# Reading the interface between a nanobody and YgiN

Our starting design is a nanobody of 116 residues, set against a helix, neighboring strands and the tail of the quinol monooxygenase YgiN from Microbacterium sp. SLBN-154.

Target sequence: MGEIHLAGELECATEEEAQVVRLLLPEHLRLTRAEVGCVSFEVVATDNPRIWSVEERFADQAVFESHQRRVASSEWGRATAGITRRYSVTGLAG

Starting nanobody: EVQLVESGGGLVQAGGSLGLSCSASGLISSIFYMGWYRQAPGKQREFVARIYIDGTMMYADTVKGRFTISRDNAKNTVYLQMNSLKPEDTAVYYCSSEDLDGNDYWGQGTLVTVSS

A model of the two together, with the target as the first chain:
């Protein structure tokens, strides 16, 4: 079991999607950073107003998957489910 | 009971392409992720690709850029498109899923052989 590192981009197709991200991101960041085992969690606007750079680190796979389960049922998760995520991850074992 | 059924395995030459599919039957509204693992003879099973309920797609470094995972939610089916295949990709490919309660499900596996 090792640290999970996820990196990539959240790519909004429309301004409406981007506004949802701007509205809900602060609470999503606060909740995620408060999770036990969240090492770092950064979602940062890029020069393109519809694209955010994403970099996440979690202590292990169990922690990462607990995070994913919380997100799946959260306001952030439901409202942003249709937004394209172009991520890669290292440290997943199974 | 959830059952996972893989298809699409076979023999292909290096540089070629092959598509795998995996269908889940049973209680499907509880799926947290579906994905693929592989095991070559004499080696440990290794992660290949995974798609989570929120659409997040993840790849092992060894396949990133060559393999693409996708899904059809209406059919509870996950696909693995494998391009630029190498002899090192030869393995039994297993479909894997976890439900929201944490139960793991595995298919029986489908053999992919990449000849040089």
């Amino acid at each position: 079991m090792g640290e999970i590192h996820l990196a990539g981009e959240l790519e909004c197709a429309t301004e409406e999607e981007a506004q949802v991200v701007r509205l809900l991101l602060p609470e999503h960041l606060r909740l995620t950073r408060a999770e036990v085992g969240c090492v770092s969690f950064e979602v940062v606007a890029t020069d393109n107003p519809r694209i955010w750079s994403v970099e996440e680190r979690f202590a292990d796979q169990a922690v990462f998957e607990s995070h994913q389960r919380r997100v799946a049922s959260s306001e952030w998760g439901r409202a942003t489910a249709g937004i394209t995520r172009r991520y890669s991850v290292t440290g997943l074992a199974g | 009971e959830v059952q996972l059924v893989e298809s699409g395995g076979g023999l292909v030459q290096a540089g070629g392409s092959l598509g795998l599919s995996c269908s889940a039957s049973g209680l499907i509204s509880s799926i947290f992720y579906m994905g693929w693992y592989r095991q070559a003879p004499g080696k440990q099973r290794e992660f290949v690709a995974r798609i989570y309920i929120d659409g997040t797609m993840m790849y092992a470094d060894t396949v990133k850029g060559r393999f693409t995972i996708s899904r059809d939610n209406a059919k509870n089916t996950v696909y693995l498109q494998m391009n630029s295949l190498k002899p090192e990709d030869t393995a039994v490919y297993y479909c894997s899923s976890e439900d929201l309660d944490g139960n793991d499900y595995w298919g029986q596996g489908t053999l992919v052989t990449v000849s040089s």

Numbering runs sequentially along each chain, without an antibody scheme. Every structure and effect we discuss comes from a model's assessment of the interface, and nothing is measured.

Let's get our bearings. The nanobody's CDR1 and CDR3 loops meet the target helix around Gln68 and Arg69. CDR2 stretches from that helix to the strands, with Arg50 forming a salt bridge to the target's Glu65, while framework residues touch the tail. We compare each trial with the best design so far, which we call the parent.

## Trial 1: Positions 52 and 102

We begin with tyrosine 52 to tryptophan and glycine 102 to alanine. Tyr52, in CDR2, rests against the target's Phe64 and Gln68, while Gly102, in CDR3, grazes its Arg69.

The pair is predicted to weaken binding, and the model cannot place the nanobody reliably. The larger ring may crowd the helix, or the loop may need glycine's flexibility. We keep the starting design.

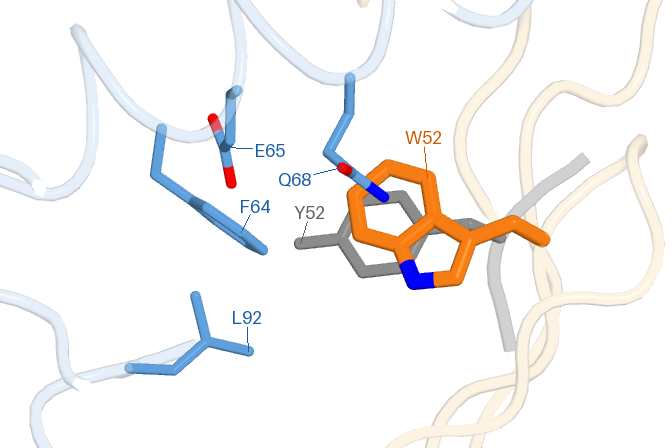
Tyrosine 52 to tryptophan near target Phe64, Glu65, Gln68 and Leu92, with the old side chain gray, the new one orange and target residues blue. Here and below, any dashes link polar atoms that lie close in one sampled model; the discussion ignores those that don't recur across predictions.

## Trial 2: Positions 56 and 58

Here we take threonine 56 to isoleucine and methionine 58 to phenylalanine, both in CDR2. Thr56 touches the target's Arg85 and Tyr87, and Met58 its Leu6, Phe64 and Val89.

Together they are predicted to strengthen binding, so this becomes the parent. The nanobody shifts: Ile56 meets the target's Leu6 and Tyr87, and Phe58 its Val89, Leu92 and Ala93. The binder's Asp54 gains a hydrogen bond to the target's Gln68, while some framework contacts disappear. Better coverage of a hydrophobic patch is a plausible reason, though we cannot credit either substitution alone.

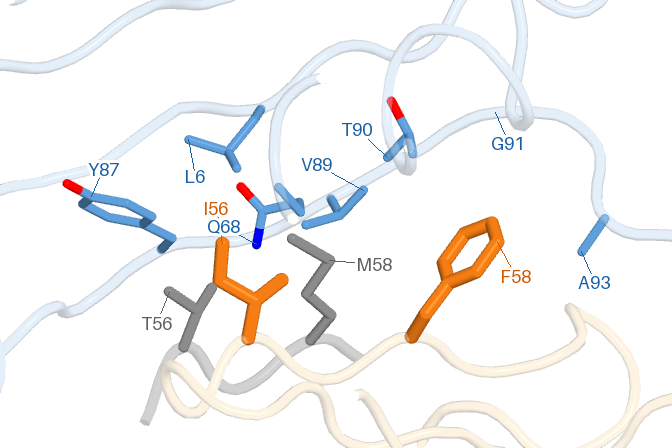
Threonine 56 to isoleucine and methionine 58 to phenylalanine, with target residues including Leu6, Tyr87, Val89 and Ala93.

## Trial 3: Positions 56 and 102

Now we pair isoleucine 56 to threonine with glycine 102 to aspartate. Ile56 lies on the target's Leu6 and Tyr87, and Gly102 only brushes its Arg69.

This combination is predicted to impair binding, and the parent stays. Asp102 forms a salt bridge with Arg69, but Thr56 keeps only Tyr87. Perhaps the charge pair cannot repay the lost hydrophobic contact, or replacing glycine carries its own cost.

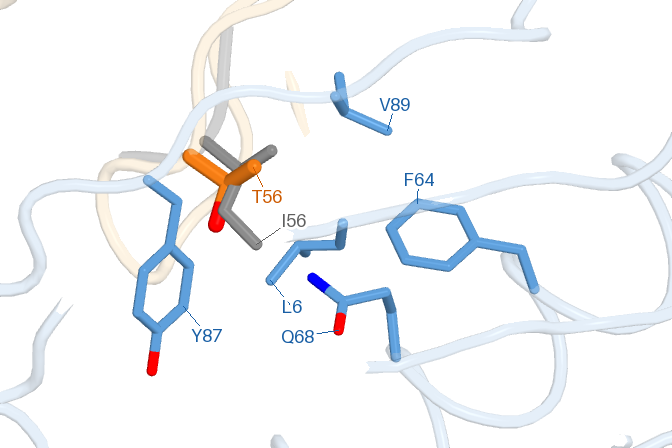
Isoleucine 56 to threonine beside target Leu6, Phe64, Gln68, Tyr87 and Val89.

## Trial 4: Positions 54 and 100

Consider aspartate 54 to asparagine, in CDR2, with leucine 100 to tyrosine, in CDR3. Asp54 hydrogen-bonds to the target's Gln68, and the backbone of Leu100 to its Arg69.

The substitutions are predicted to weaken binding sharply, and we discard them. No trustworthy arrangement of the complex emerges, so we have no contacts to explain the loss.

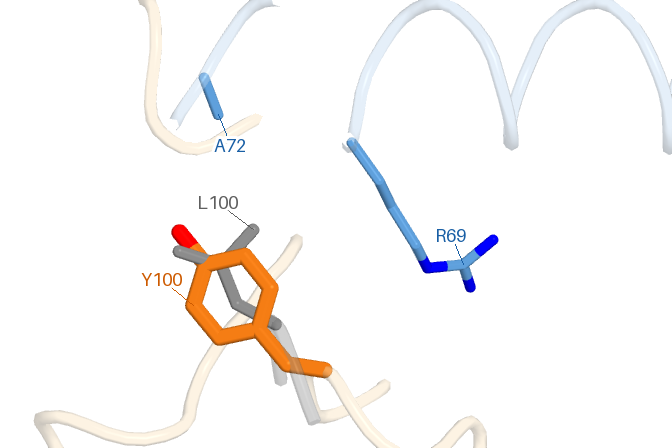
Leucine 100 to tyrosine near target Arg69 and Ala72.

## Trial 5: Position 54

We change aspartate 54 to threonine by itself. The aspartate's contribution is that hydrogen bond to the target's Gln68.

Threonine is predicted to improve binding, and we carry it forward. It preserves the hydrogen bond and also nestles against the target's Gln68, Val71 and Ala72. With both a hydroxyl and a methyl group, it seems suited to this partly polar, partly hydrophobic stretch of helix.

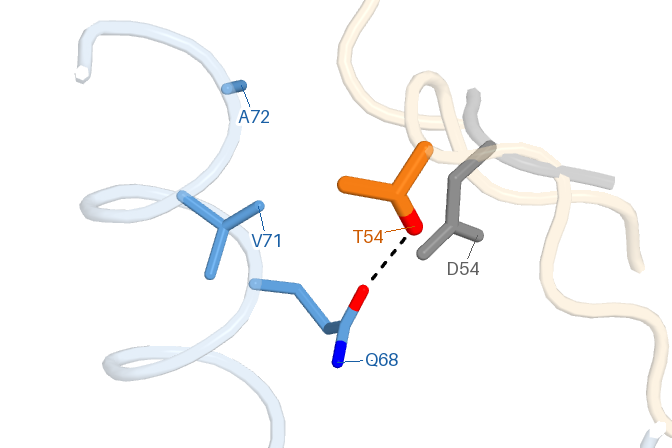
Aspartate 54 to threonine against target Gln68, Val71 and Ala72.

## Trial 6: Positions 50 and 102

Next come arginine 50 to leucine and glycine 102 to alanine. Arg50 pairs with the target's Glu65 and touches Gly94 at the end of its tail, while Gly102 skims its Arg69.

The variant is predicted to weaken binding and is set aside. Ala102 remains peripheral, and Leu50 finds no lasting partner. Leucine probably lacks the reach and polarity for this site, although the alanine may contribute to the loss.

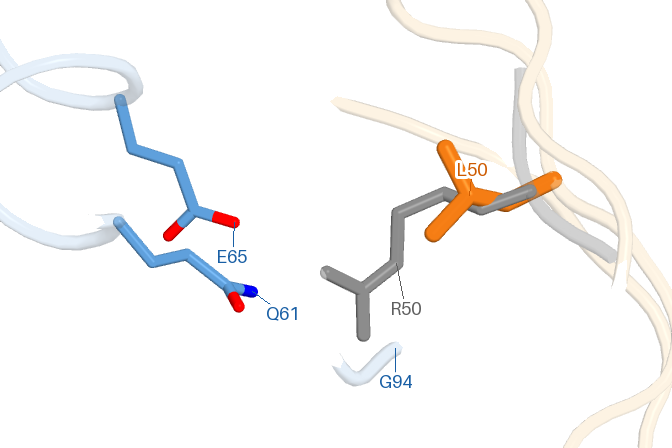
Arginine 50 to leucine with target Gln61, Glu65 and Gly94.

## Trial 7: Position 32

In CDR1, we take phenylalanine 32 to leucine. The ring lies across the target's Glu65, Gln68 and Arg69.

Predicted binding is essentially unchanged, so we retain phenylalanine. Leucine touches the same residues, which suggests that an aromatic ring is optional here. Even polar side chains have carbon-rich stems on which a hydrophobic group can rest.

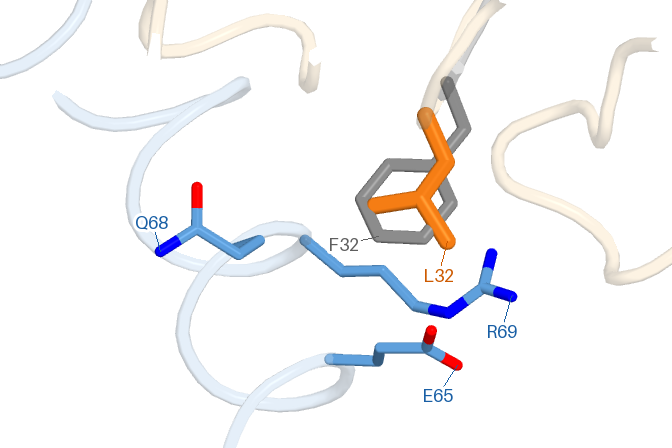
Phenylalanine 32 to leucine beside target Glu65, Gln68 and Arg69.

## Trial 8: Positions 32 and 50

We combine phenylalanine 32 to alanine with arginine 50 to glutamate. Phe32 covers the target's Glu65, Gln68 and Arg69, and Arg50 links its Glu65 and Gly94.

The pair is predicted to impair binding severely, leaving the parent in place. The model settles on no dependable complex. Alanine removes most of a packing surface, and glutamate would bring negative charge toward Glu65; either could be responsible.

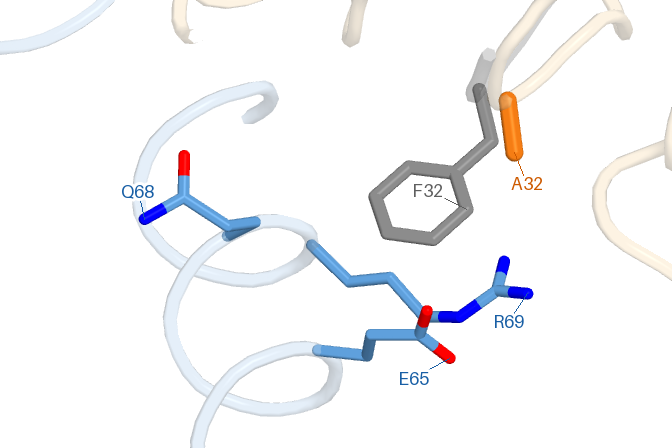
Phenylalanine 32 to alanine, with the variant overlaid on the parent's pose, near target Glu65, Gln68 and Arg69.

## Trial 9: Position 50

What about arginine 50 to histidine alone? Again, arginine supplies a salt bridge to the target's Glu65 and contact with its Gly94.

This substitution is predicted to weaken binding greatly, and arginine stays. His50 hardly reaches Glu65, and the binder's Phe47 also lets go of Gly94. Shorter and mostly uncharged, histidine apparently cannot span the gap between helix and tail.

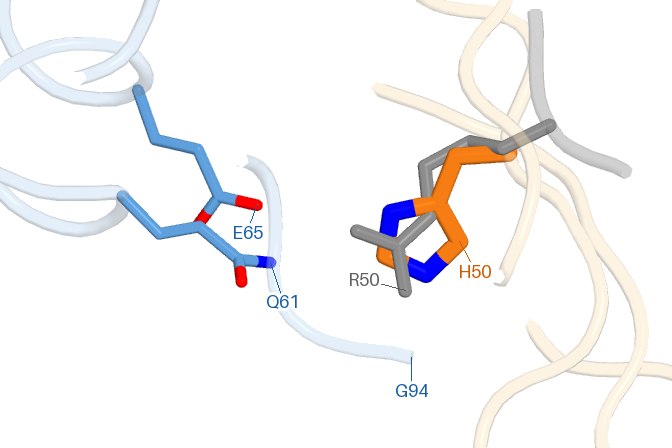
Arginine 50 to histidine with target Gln61, Glu65 and Gly94.

## Trial 10: Position 99

In CDR3, we change aspartate 99 to asparagine. Asp99 uses its backbone to hydrogen-bond with the target's Arg69.

The change is predicted to leave binding about the same, and we do not adopt it. Asn99 makes only a glancing contact with Arg69. Neither the original bond nor the negative charge appears essential.

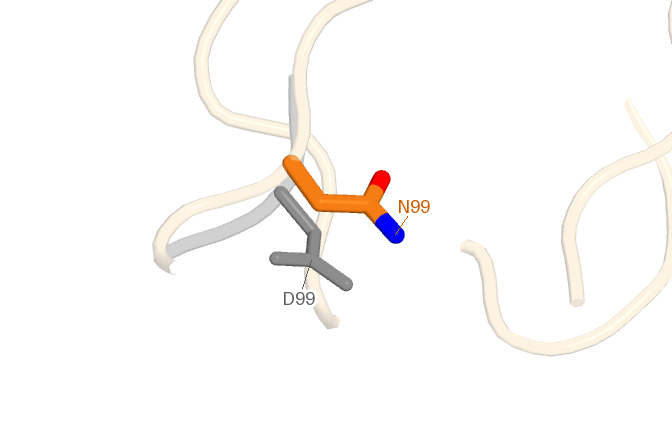
Aspartate 99 to asparagine, with no target residue near enough to draw.

## Trial 11: Position 58

We turn to phenylalanine 58 to histidine. In the current parent, the ring sits against the target's Leu92.

Predicted binding holds roughly level, so Phe58 remains. His58 keeps that contact and adds a hydrogen bond to the Leu92 backbone, while the binder's Arg50 loses both Glu65 and Gly94. Gains and losses may cancel. Notice that those arginine contacts cannot, then, fully explain the cost of replacing arginine.

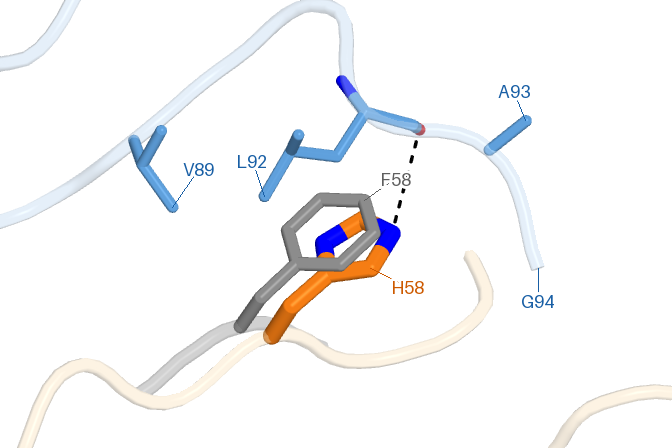
Phenylalanine 58 to histidine beside target Val89, Leu92, Ala93 and Gly94.

## Trial 12: Positions 58 and 100

Take phenylalanine 58 to tryptophan together with leucine 100 to tyrosine. Phe58 touches the target's Leu92, and Leu100 makes a backbone hydrogen bond to its Arg69.

These are predicted to impair binding heavily, and we keep neither. Yet Trp58 spreads over the target's Thr90 through Ala93 and bonds to the Leu92 backbone, while Tyr100 keeps its bond and reaches the target's Ala72. The binder's Arg50 and Ile53 lose packing, but the contacts do not explain so large a drop. Both variants carrying Tyr100 fare badly, making it a suspect.

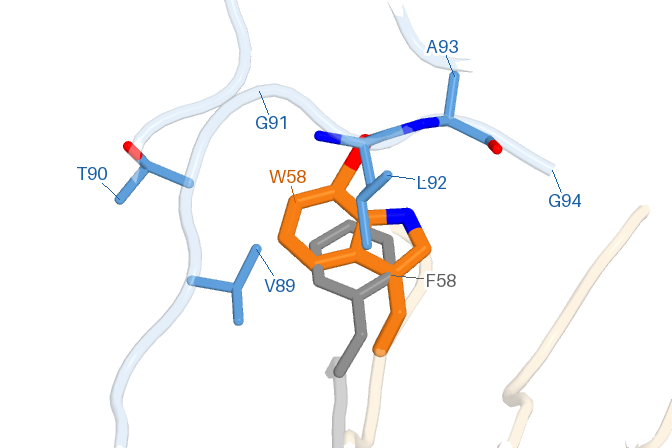
Phenylalanine 58 to tryptophan along target residues Val89 through Gly94.

## Trial 13: Position 32

Now we change phenylalanine 32 to serine, at the site covering the target's Glu65, Gln68 and Arg69.

Serine is predicted to weaken binding, so the parent stands. It touches only Arg69, and the binder's Asp99 loses its hydrogen bond to that residue. A small polar side chain likely leaves too much of the helix uncovered.

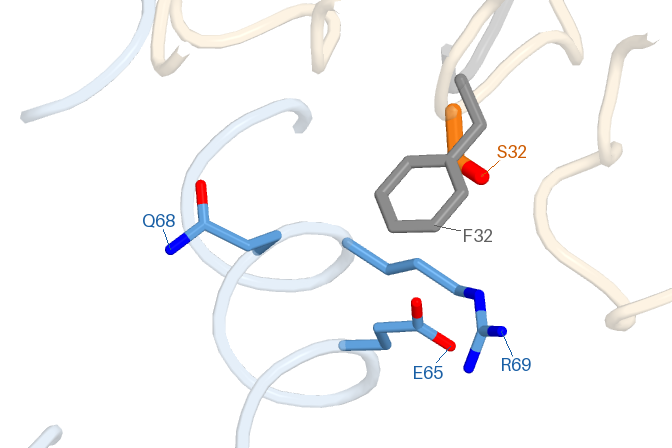
Phenylalanine 32 to serine beside target Glu65, Gln68 and Arg69.

## Trial 14: Positions 32 and 58

Here we have phenylalanine 32 to methionine and phenylalanine 58 to tyrosine. The first ring contacts the target's Glu65, Gln68 and Arg69, the second its Leu92.

The combination is predicted to impair binding and is not kept. Met32 misses Gln68, while Tyr58 touches the target's Val89 and Leu92 and bonds to the latter's backbone. The binder's Arg50 and Glu98 lose their salt bridges to Glu65 and Arg69. A looser hold on the helix may outweigh the gains at the tail.

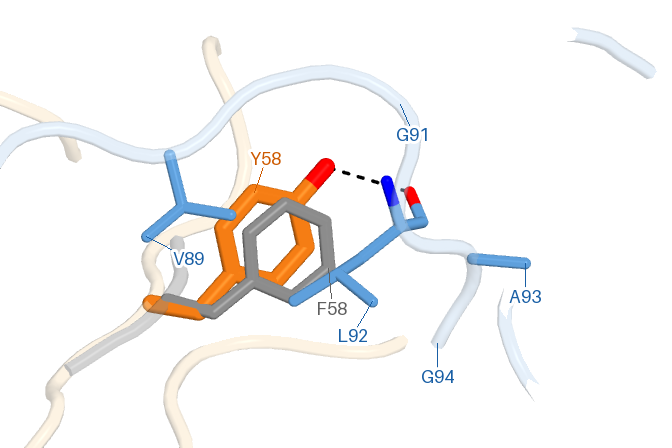
Phenylalanine 58 to tyrosine with target Val89 and Gly91 through Gly94.

## Trial 15: Positions 50 and 58

We pair arginine 50 to histidine with phenylalanine 58 to threonine. Arg50 engages the target's Glu65 and Gly94, and Phe58 its Leu92.

This too is predicted to weaken binding, and the parent is unchanged. His50 just brushes the target's Gln61 and Glu65, while Thr58 contacts its Phe64, Val89 and Leu92. The loss is smaller than with histidine alone, perhaps because threonine lets the framework settle differently against the tail.

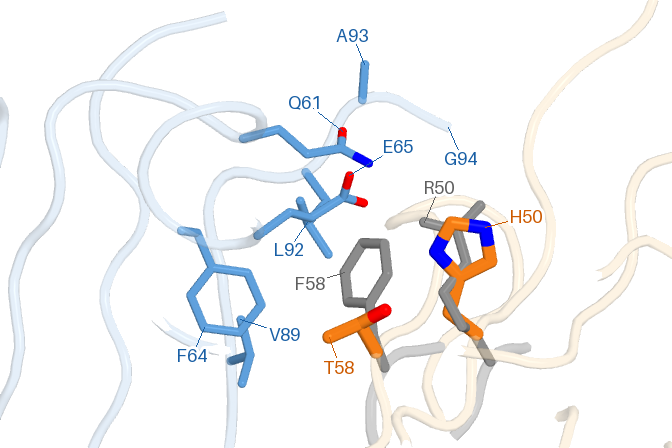
Arginine 50 to histidine and phenylalanine 58 to threonine, with target residues including Gln61, Phe64, Glu65, Val89 and Leu92.

## Trial 16: Position 33

In CDR1, we change tyrosine 33 to lysine. The tyrosine makes only marginal contact with the target's Glu65.

Lysine is predicted to strengthen binding, giving us a new parent. Lys33 forms a salt bridge with Glu65, while the binder's Arg50 gives up that pairing and hydrogen-bonds to the target's Ala93 backbone. The benefit may lie in dividing the work, with lysine holding the helix and arginine the tail.

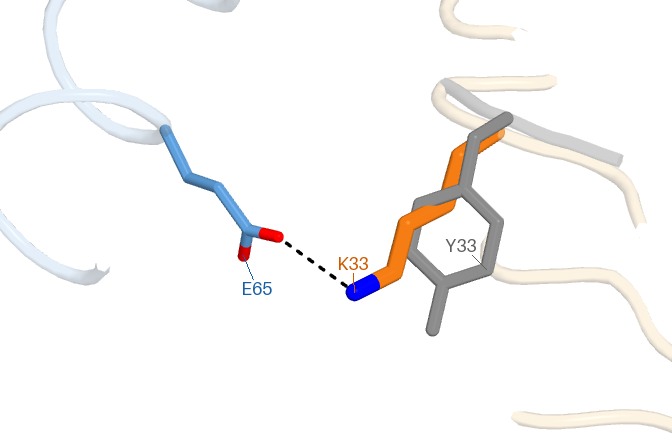
Tyrosine 33 to lysine beside target Glu65.

## Trial 17: Position 32

Next door, we take phenylalanine 32 to arginine. The ring still rests on the target's Glu65, Gln68 and Arg69.

Arginine is predicted to impair binding substantially, so we keep phenylalanine. Arg32 forms a salt bridge and a hydrogen bond with Glu65, but loses Gln68 and presses its positive charge close to Arg69. Repulsion probably outweighs the attraction, especially as the binder's Lys33 already serves Glu65.

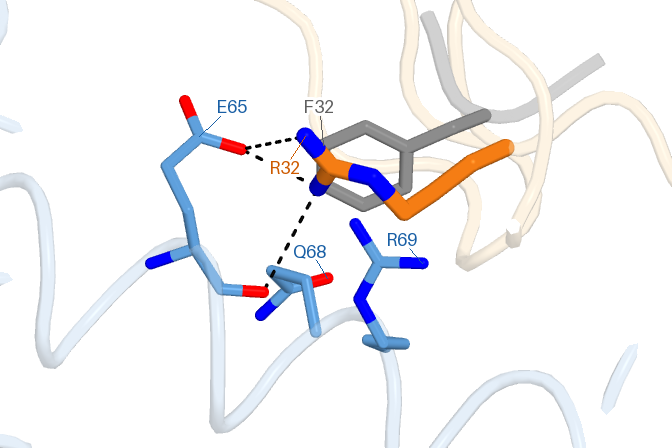
Phenylalanine 32 to arginine with target Glu65, Gln68 and Arg69.

## What this target wants

The best design overall comes from trial 16. It carries tyrosine 33 to lysine, aspartate 54 to threonine, threonine 56 to isoleucine and methionine 58 to phenylalanine. Its interface is modelled with confidence, and together these substitutions are predicted to strengthen binding greatly over the start.

Final nanobody: EVQLVESGGGLVQAGGSLGLSCSASGLISSIFKMGWYRQAPGKQREFVARIYITGIMFYADTVKGRFTISRDNAKNTVYLQMNSLKPEDTAVYYCSSEDLDGNDYWGQGTLVTVSS

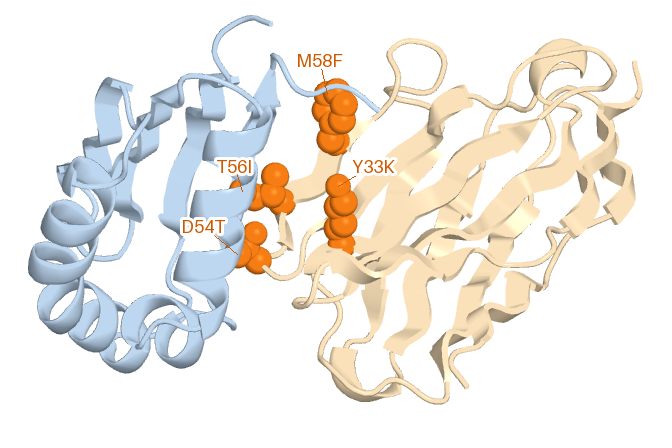
The whole final complex, with the target pale blue, the nanobody pale orange and side chains that differ from the start as orange spheres.

Along the helix, the predictions favor phenylalanine or leucine at binder position 32, lysine at 33 to pair with the target's Glu65, and threonine at 54 to meet its Gln68 and Val71. The binder's Tyr52 stays against the target's Phe64 and Glu65, while Glu98 and the CDR3 backbone hold its Arg69.

Across the strands and tail, they favor isoleucine at binder position 56, on the target's Leu6, Phe64 and Tyr87, and a modest ring at 58 against its Leu92, with phenylalanine and histidine about equal. They also favor keeping the binder's Arg50, which reaches the target's Ala93 and Gly94.

They disfavor a small polar or positively charged side chain at binder position 32, and every replacement tried for Arg50. Tryptophan at 52 or 58, tyrosine at 100 and replacements for Gly102 also warrant caution, though each is tested only alongside another substitution.